Q: The target is a DUF2218 domain-containing protein from Corynebacterium.

Target sequence: MYGVSMSETVTSTARVRLSSPGRCGKRLAAHFAQTIDATWDSDGSKGLFKFPDATCDVIGTDGVLMFSVEGPRDGVEEAERQVATRLIHIANEDDVVVEWLRGGETVARFSRDSA

Starting minibinder: NEPATQAEINALAEMVLNLAHRMFLRVNRDSPQKVRLTREIFADPEFRERARQKVEELVRAGITDIFVLLEAVQKMTQKALKEALARA

The predicted pose of the binder on its target:
């Protein structure tokens, strides 16, 4: 157990404000379910997306979708991109920004117009 | 309703609990006993409520960094696992 799990597994989080969190979460899950094990529980307003090298939790609440992505760094970085770009497309709102945080610092940022 | 709604706090706590749960399953994967005990700890409603209360306490004190919240729940989990092992 050389601390491999802790040193090689990273976690990124994002809190995304948007108009219809439950609707976006459900559509996001439906999109990913075409290629991975991705589910959405409408009653609990939550989902789980099992990417090949990352696990993504999604929880919807008042005007916010909350995300966590964990796994090896390369898998997490790929999941960050896939989740963010699809969410921005689904939400179709000009002001949506997905900012991924890791260790309290921004590690990636996605918007409709690569600002 | 201004900041840090109860729903938002509960969502943060659930996310932190999910992260902690998977971390403990991962680091203890070589011990079927520890994996089994980890599942029991995270299924225990009393443990989950104590963790949620800890997250709420920290968030209401202005701590919203999920990694600080996770560290607090990790400590609670490690203590619970140690106690469970002592009873086995």
């Amino acid at each position: 157990m050389y601390g491999v799990s802790m040193s090689e597994t990273v976690t990124s989080t994002a809190r995304v404000r948007l108009s219809s969190p439950g609707r976006c979460g459900k559509r996001l899950a439906a999109h990913f379910a075409q290629t991975i094990d991705a589910t959405w529980d409408s009653d609990g307003s939550k989902g789980l997306f099992k990417f090949p090298d990352a696990t993504c939790d999604v929880i919807g609440t008042d005007g916010v979708l909350m995300f966590s992505v964990e796994g090896p760094r390369d898998g997490v970085e790929e999941a960050e991109r896939q989740v963010a770009t699809r969410l921005i497309h689904i939400a179709n709102e000009d002001d949506v920004v997905v900012e991924w945080l890791r260790g309290g610092e921004t590690v990636a940022r996605f918007s409709r117009d690569s600002a | 309703n201004e900041p840090a709604t109860q729903a938002e706090i509960n969502a943060l706590a659930e996310m932190v609990l999910n992260l902690a749960h998977r971390m403990f399953l991962r680091v203890n994967r070589d011990s079927p006993q520890k994996v089994r005990l980890t599942r029991e700890i995270f299924a225990d409603p009393e443990f989950r409520e104590r963790a949620r209360q800890k997250v709420e306490e920290l968030v209401r004190a202005g701590i919203t960094d999920i990694f600080v919240l996770l560290e607090a729940v990790q400590k609670m989990t490690q203590k619970a696992l140690k106690e469970a092992l002592a009873r086995a």

A: Every structure and every shift in binding described here is a prediction, not a measurement.

Q: Binder Met15 rests against target Asp57, Ile59, Met66, Phe67 and Ser68. What does M15W do to binding?

A: It is predicted to impair binding severely. No reliable bound arrangement emerges, probably because a rigid indole cannot fit where the slender, flexible methionine lies.

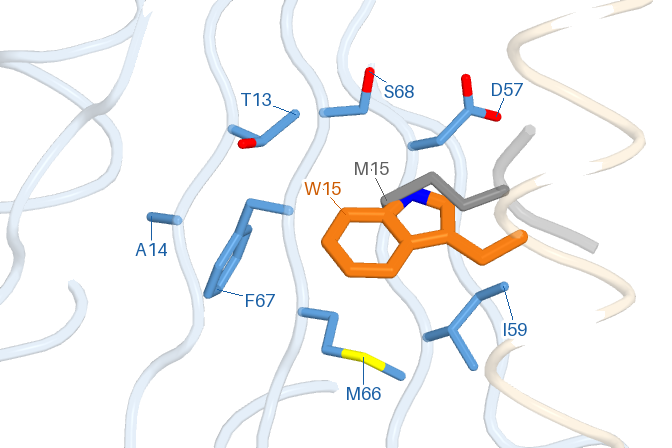
M15W, with the old side chain gray, the new one orange and target residues blue, including Asp57, Ile59 and Met66. Dashes in these pictures mark polar contacts in a single prediction; some don't hold up in repeat predictions, and the text doesn't count them.

Q: Binder Asn18 grazes target Asp57, while binder Arg22 lies against target Thr55 and forms salt bridges with Asp57 and Glu70. Is N18R+R22Q an upgrade?

A: No, a large predicted downgrade, with no dependable placement on the target. Losing the salt bridges is a plausible cause, though the two changes are not separated.

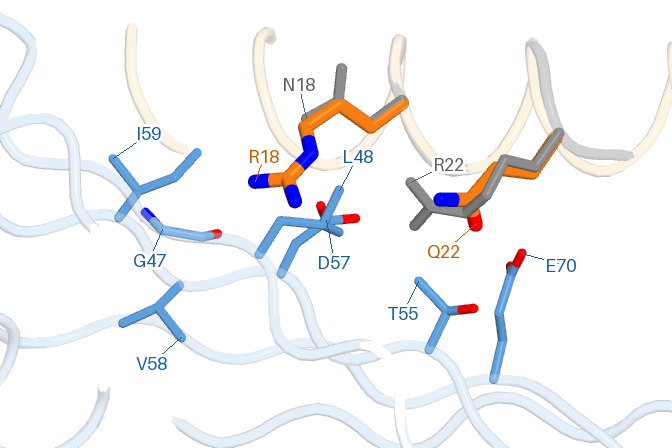
N18R+R22Q overlaid on the reference pose, near target Thr55, Asp57 and Glu70.

Q: Does T5N+R22V make this a better binder? It replaces the same arginine, plus binder Thr5, a loop residue with no lasting contact.

A: No, a far worse one in the prediction, again without a settled pose. Valine is short and uncharged, so suspicion falls mainly on position 22.

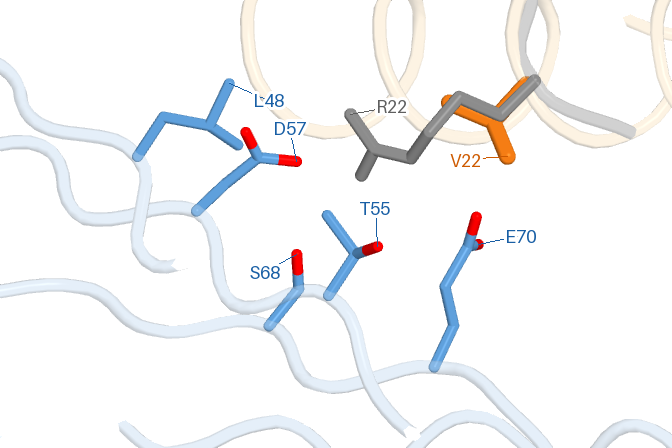
R22V overlaid on the reference pose, beside target Thr55, Asp57 and Glu70.

Q: Binder Ala11 just brushes target Ile59 and Met66. Is A11R+R22E, which also removes those salt bridges, an improvement or a regression?

A: A steep predicted regression, leaving no trustworthy complex. Glutamate would likely repel the target's acidic pair, and arginine at binder position 11 may add crowding.

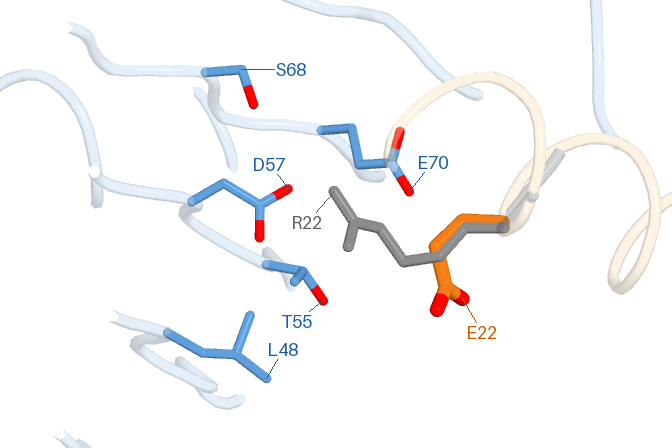
R22E overlaid on the reference pose, with target Asp57 and Glu70.

Q: Neither Met23 in the binder's first helix nor its loop residue Arg29 touches the target steadily. Does M23I+R29E compromise recognition?

A: Yes, predicted recognition is compromised, so the starting design remains the reference. Binder Ile23 skims target Thr11, and binder Glu29 skims target Met6. These faint contacts do not explain the loss.

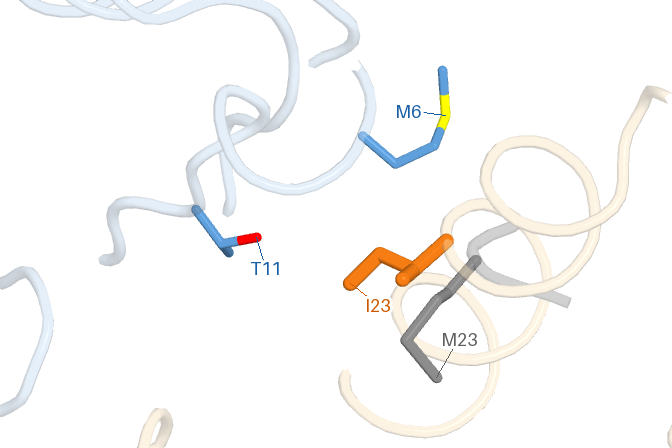
M23I, with target Met6 and Thr11.

Q: Binder Glu2 has no steady partner, and Ile66, in its fourth helix, sits on target Thr13. What does E2R+I66F do to binding?

A: It enhances predicted binding and becomes the reference. Binder Phe66 covers target Thr11 and Thr13. The pose shifts, bringing binder Ala7 onto target Thr61, and binder Glu8 and Ala11 onto target Met66. The broader packing may outweigh placing binder Arg2 near the like charges of target Arg15 and Arg17, but neither change is tested alone.

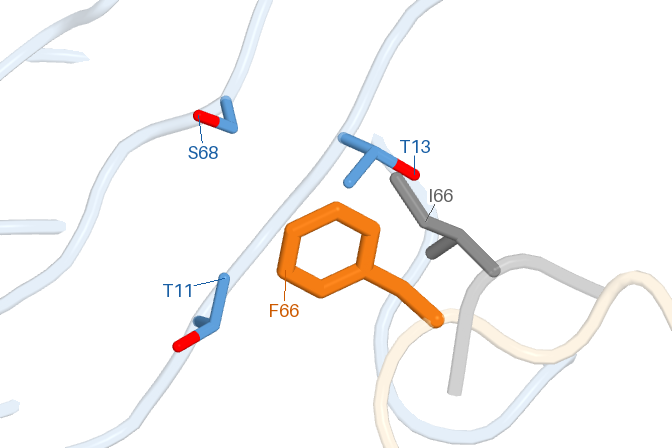
I66F, with target Thr11, Thr13 and Ser68.

Q: Binder Arg26 forms a salt bridge with target Glu70. Is R26L an upgrade?

A: No, a major computed downgrade, with no convincing pose. Leucine cannot pair with a carboxylate, which suggests that positive charge matters at this end of the first helix.

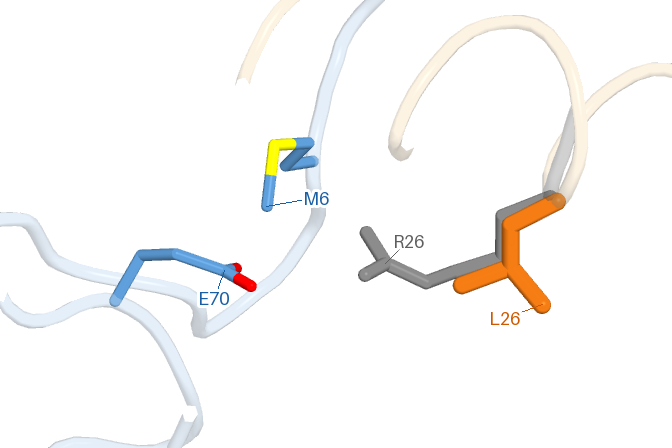
R26L overlaid on the reference pose, with target Met6 and Glu70.

Q: Gln74, in the binder's fourth helix, makes no consistent contact. Does Q74F make a better binder?

A: No, it is predicted to be about the same, and it is not kept. Binder Phe74 meets target Val4, and binder Phe67 meets target Met6. Contacts so near the target's N-terminus may be too mobile to add much.

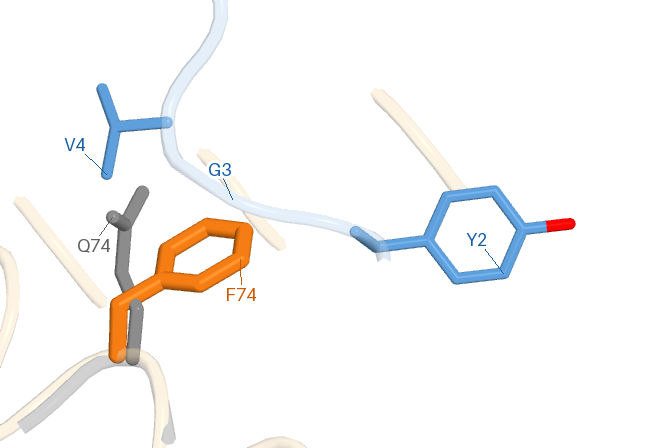
Q74F, with target Tyr2, Gly3 and Val4.

Q: Ala4, in the binder's opening loop, also lacks a steady partner. Is A4M an improvement or a regression?

A: A predicted improvement, and the new reference. Binder Met4 lies against target Arg15. The longer side chain probably reaches the hydrocarbon portion of that arginine, which alanine cannot.

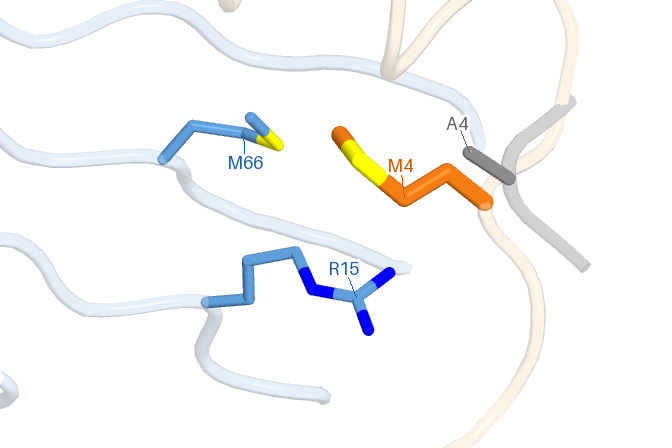
A4M, with target Arg15 and Met66.

Q: Binder Arg22 now touches target Thr55 and pairs with Asp57. Does R22T compromise recognition?

A: Yes, modelled recognition suffers badly. Binder Thr22 holds no stable contact, and binder Met4 loses target Arg15. This change isolates position 22, supporting the idea that arginine's reach and charge anchor the helix.

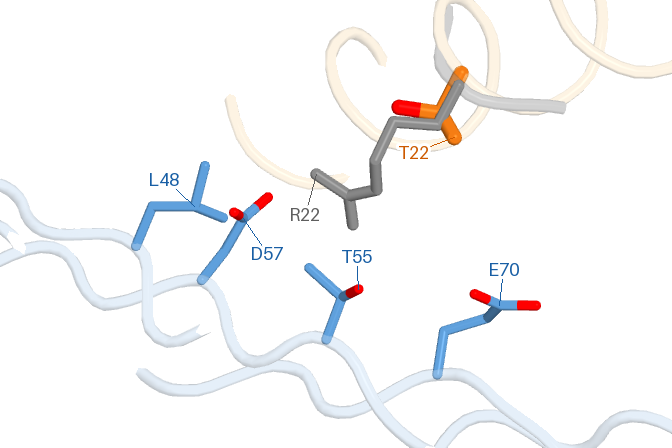
R22T, with target Leu48, Thr55, Asp57 and Glu70.

Q: Binder Arg2 makes a backbone hydrogen bond to target Arg15 and leans on Arg17, close to both positive charges. Binder Phe67 currently has no steady contact. What does R2W+F67N do?

A: It enhances computed binding, and both changes enter the reference. Binder Trp2 keeps the hydrogen bond and lies against both arginines. Binder Asn67 grazes target Thr11 and Gly103, while binder Glu8 gains target Thr61. Replacing repulsion with an aromatic face suited to arginine is a likely benefit, although F67N may contribute.

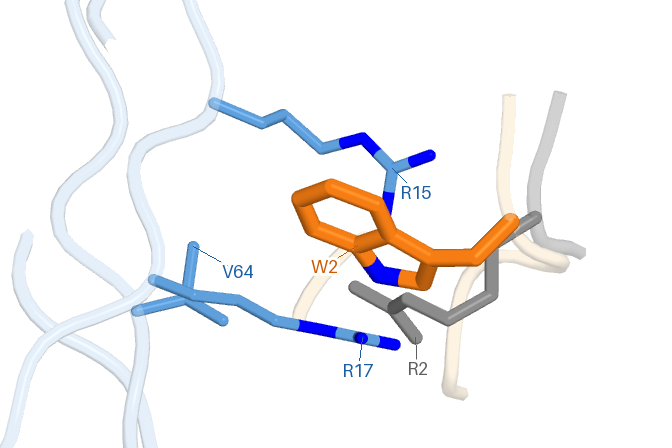
R2W, with target Arg15, Arg17 and Val64.

Q: Is W2R+M15E an upgrade? It takes that tryptophan off the arginines and replaces the binder methionine nestled among target Asp57, Ile59, Met66, Phe67 and Ser68.

A: No, a severe predicted downgrade, with no reliable docking. It plausibly restores the repulsion at binder position 2 while pushing a negative charge into a partly hydrophobic patch beside target Asp57.

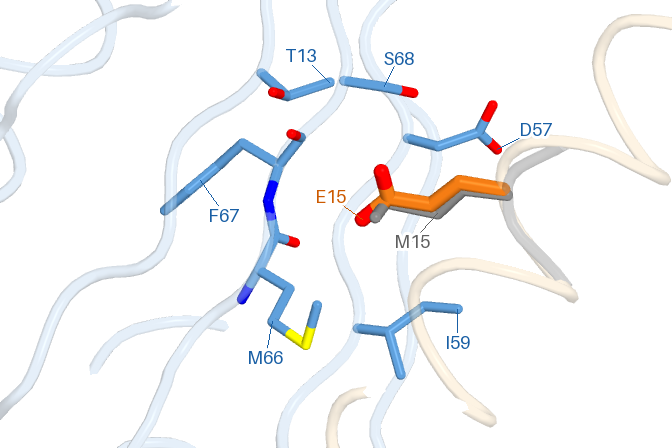
M15E overlaid on the reference pose, near target Asp57, Ile59 and Met66.

Q: Binder Arg22 engages target Thr55 and Asp57, and binder Phe66 spans target Thr11, Thr13 and Ser68. Does R22E+F66S make a better binder?

A: No, a much worse one is expected. Binder Glu22 finds no steady partner, and binder Ser66 only brushes target Thr11 and Thr13. Binder Glu8 and Ala11 also lose their packing with target Thr61 and Met66, respectively. Charge reversal and the missing ring could both contribute.

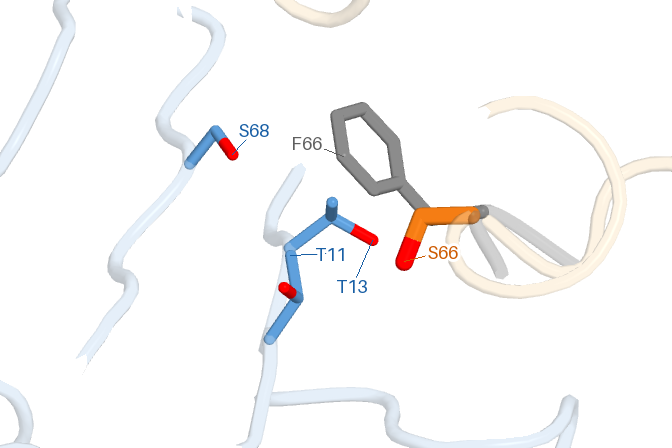
F66S, with target Thr11, Thr13 and Ser68.

Q: Binder Glu8 forms a salt bridge with target Arg15 and touches Thr61 and Met66. Is E8Y an improvement or a regression?

A: A predicted regression. Binder Tyr8 hydrogen-bonds to target Arg15 and contacts Thr61, Val64 and Met66, but the pose moves. The binder gains contacts through Asn1, Pro3 and Thr5 while losing its Trp2 backbone bond and the packing of Met4 and Ala7. The gains apparently do not repay those losses and the salt bridge.

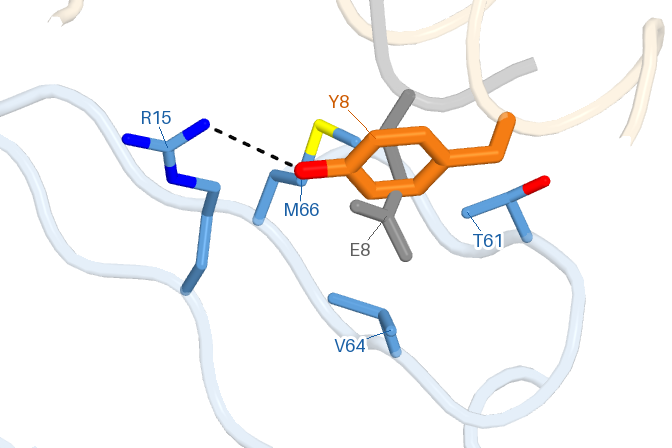
E8Y, with target Arg15, Thr61, Val64 and Met66.

Q: Binder Trp2 lies on target Arg15 and Arg17, and binder Asn18 hydrogen-bonds to target Asp57. Does W2D+N18H compromise recognition?

A: Yes, recognition is predicted to weaken. Binder Asp2 makes no lasting contact, despite a charge complementary to arginine. Binder His18 keeps the hydrogen bond and presses against target Asp57 and Ile59. In a shifted pose, binder Glu8 pairs with target Arg17 but leaves Thr61 and Met66. Losing the tryptophan's packing may be the main cost, though histidine's share is unresolved.

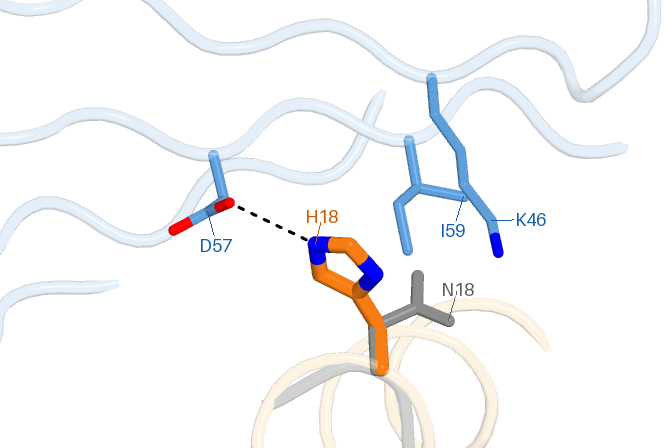
N18H, with the reference binder overlaid on the new pose, near target Lys46, Asp57 and Ile59.

Q: Binder Asp65, in a loop, rests on target Gly103. What does D65Y do to binding?

A: It leaves predicted binding essentially unchanged and is not carried forward. Binder Tyr65 touches target Gly104 instead, and binder Asn18 loses its hydrogen bond to target Asp57. Trading one peripheral contact for another seems to offer little.

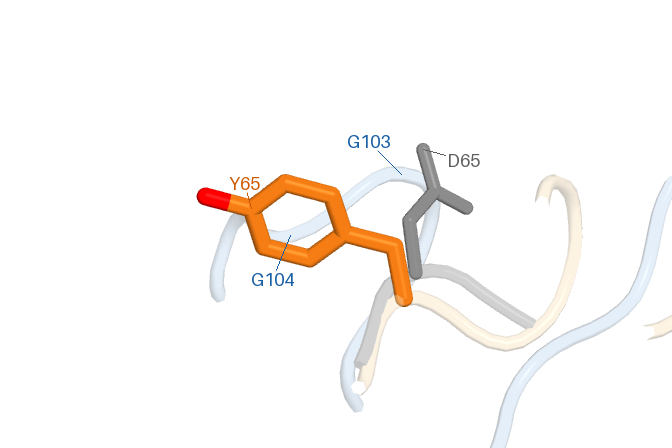
D65Y, with target Gly103 and Gly104.

Q: Which variant ranks best overall?

A: The one carrying E2W+A4M+I66F+F67N relative to the start. It is predicted to bind far better than the starting design, with a confidently modelled interface.

Its sequence: NWPMTQAEINALAEMVLNLAHRMFLRVNRDSPQKVRLTREIFADPEFRERARQKVEELVRAGITDFNVLLEAVQKMTQKALKEALARA

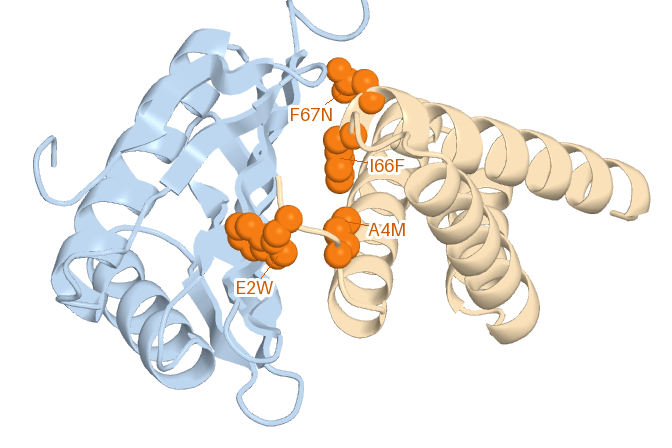
The final complex, with the target pale blue, the binder pale orange and side chains that differ from the start as orange spheres.

Q: What does this target want from a binder?

A: The predictions favor a helix laid across the target's strands, with a nonpolar center and matched charges around it. Binder Met15 supplies a flexible hydrophobic chain against target Ile59 and Met66, alongside the small binder Ala11. Binder Arg22 pairs with target Asp57, which also hydrogen-bonds to binder Asn18, while binder Glu8 and Glu14 pair with target Arg15 and Lys46. Arginine is favored over leucine at binder position 26 too, although it has no steady contact in the final model.

Around that helix, the predictions favor generous packing: binder Trp2 and Met4 against the target's arginine patch, and binder Phe66 over target Thr11, Thr13 and Ser68. Of these three, only Met4 is supported by a change made alone.

They argue against replacing binder Arg22, putting tryptophan or a negative charge at position 15, trading Glu8 for tyrosine, or exchanging Trp2 for a charged residue. Extra aromatic rings at binder positions 65 and 74 bring no predicted gain.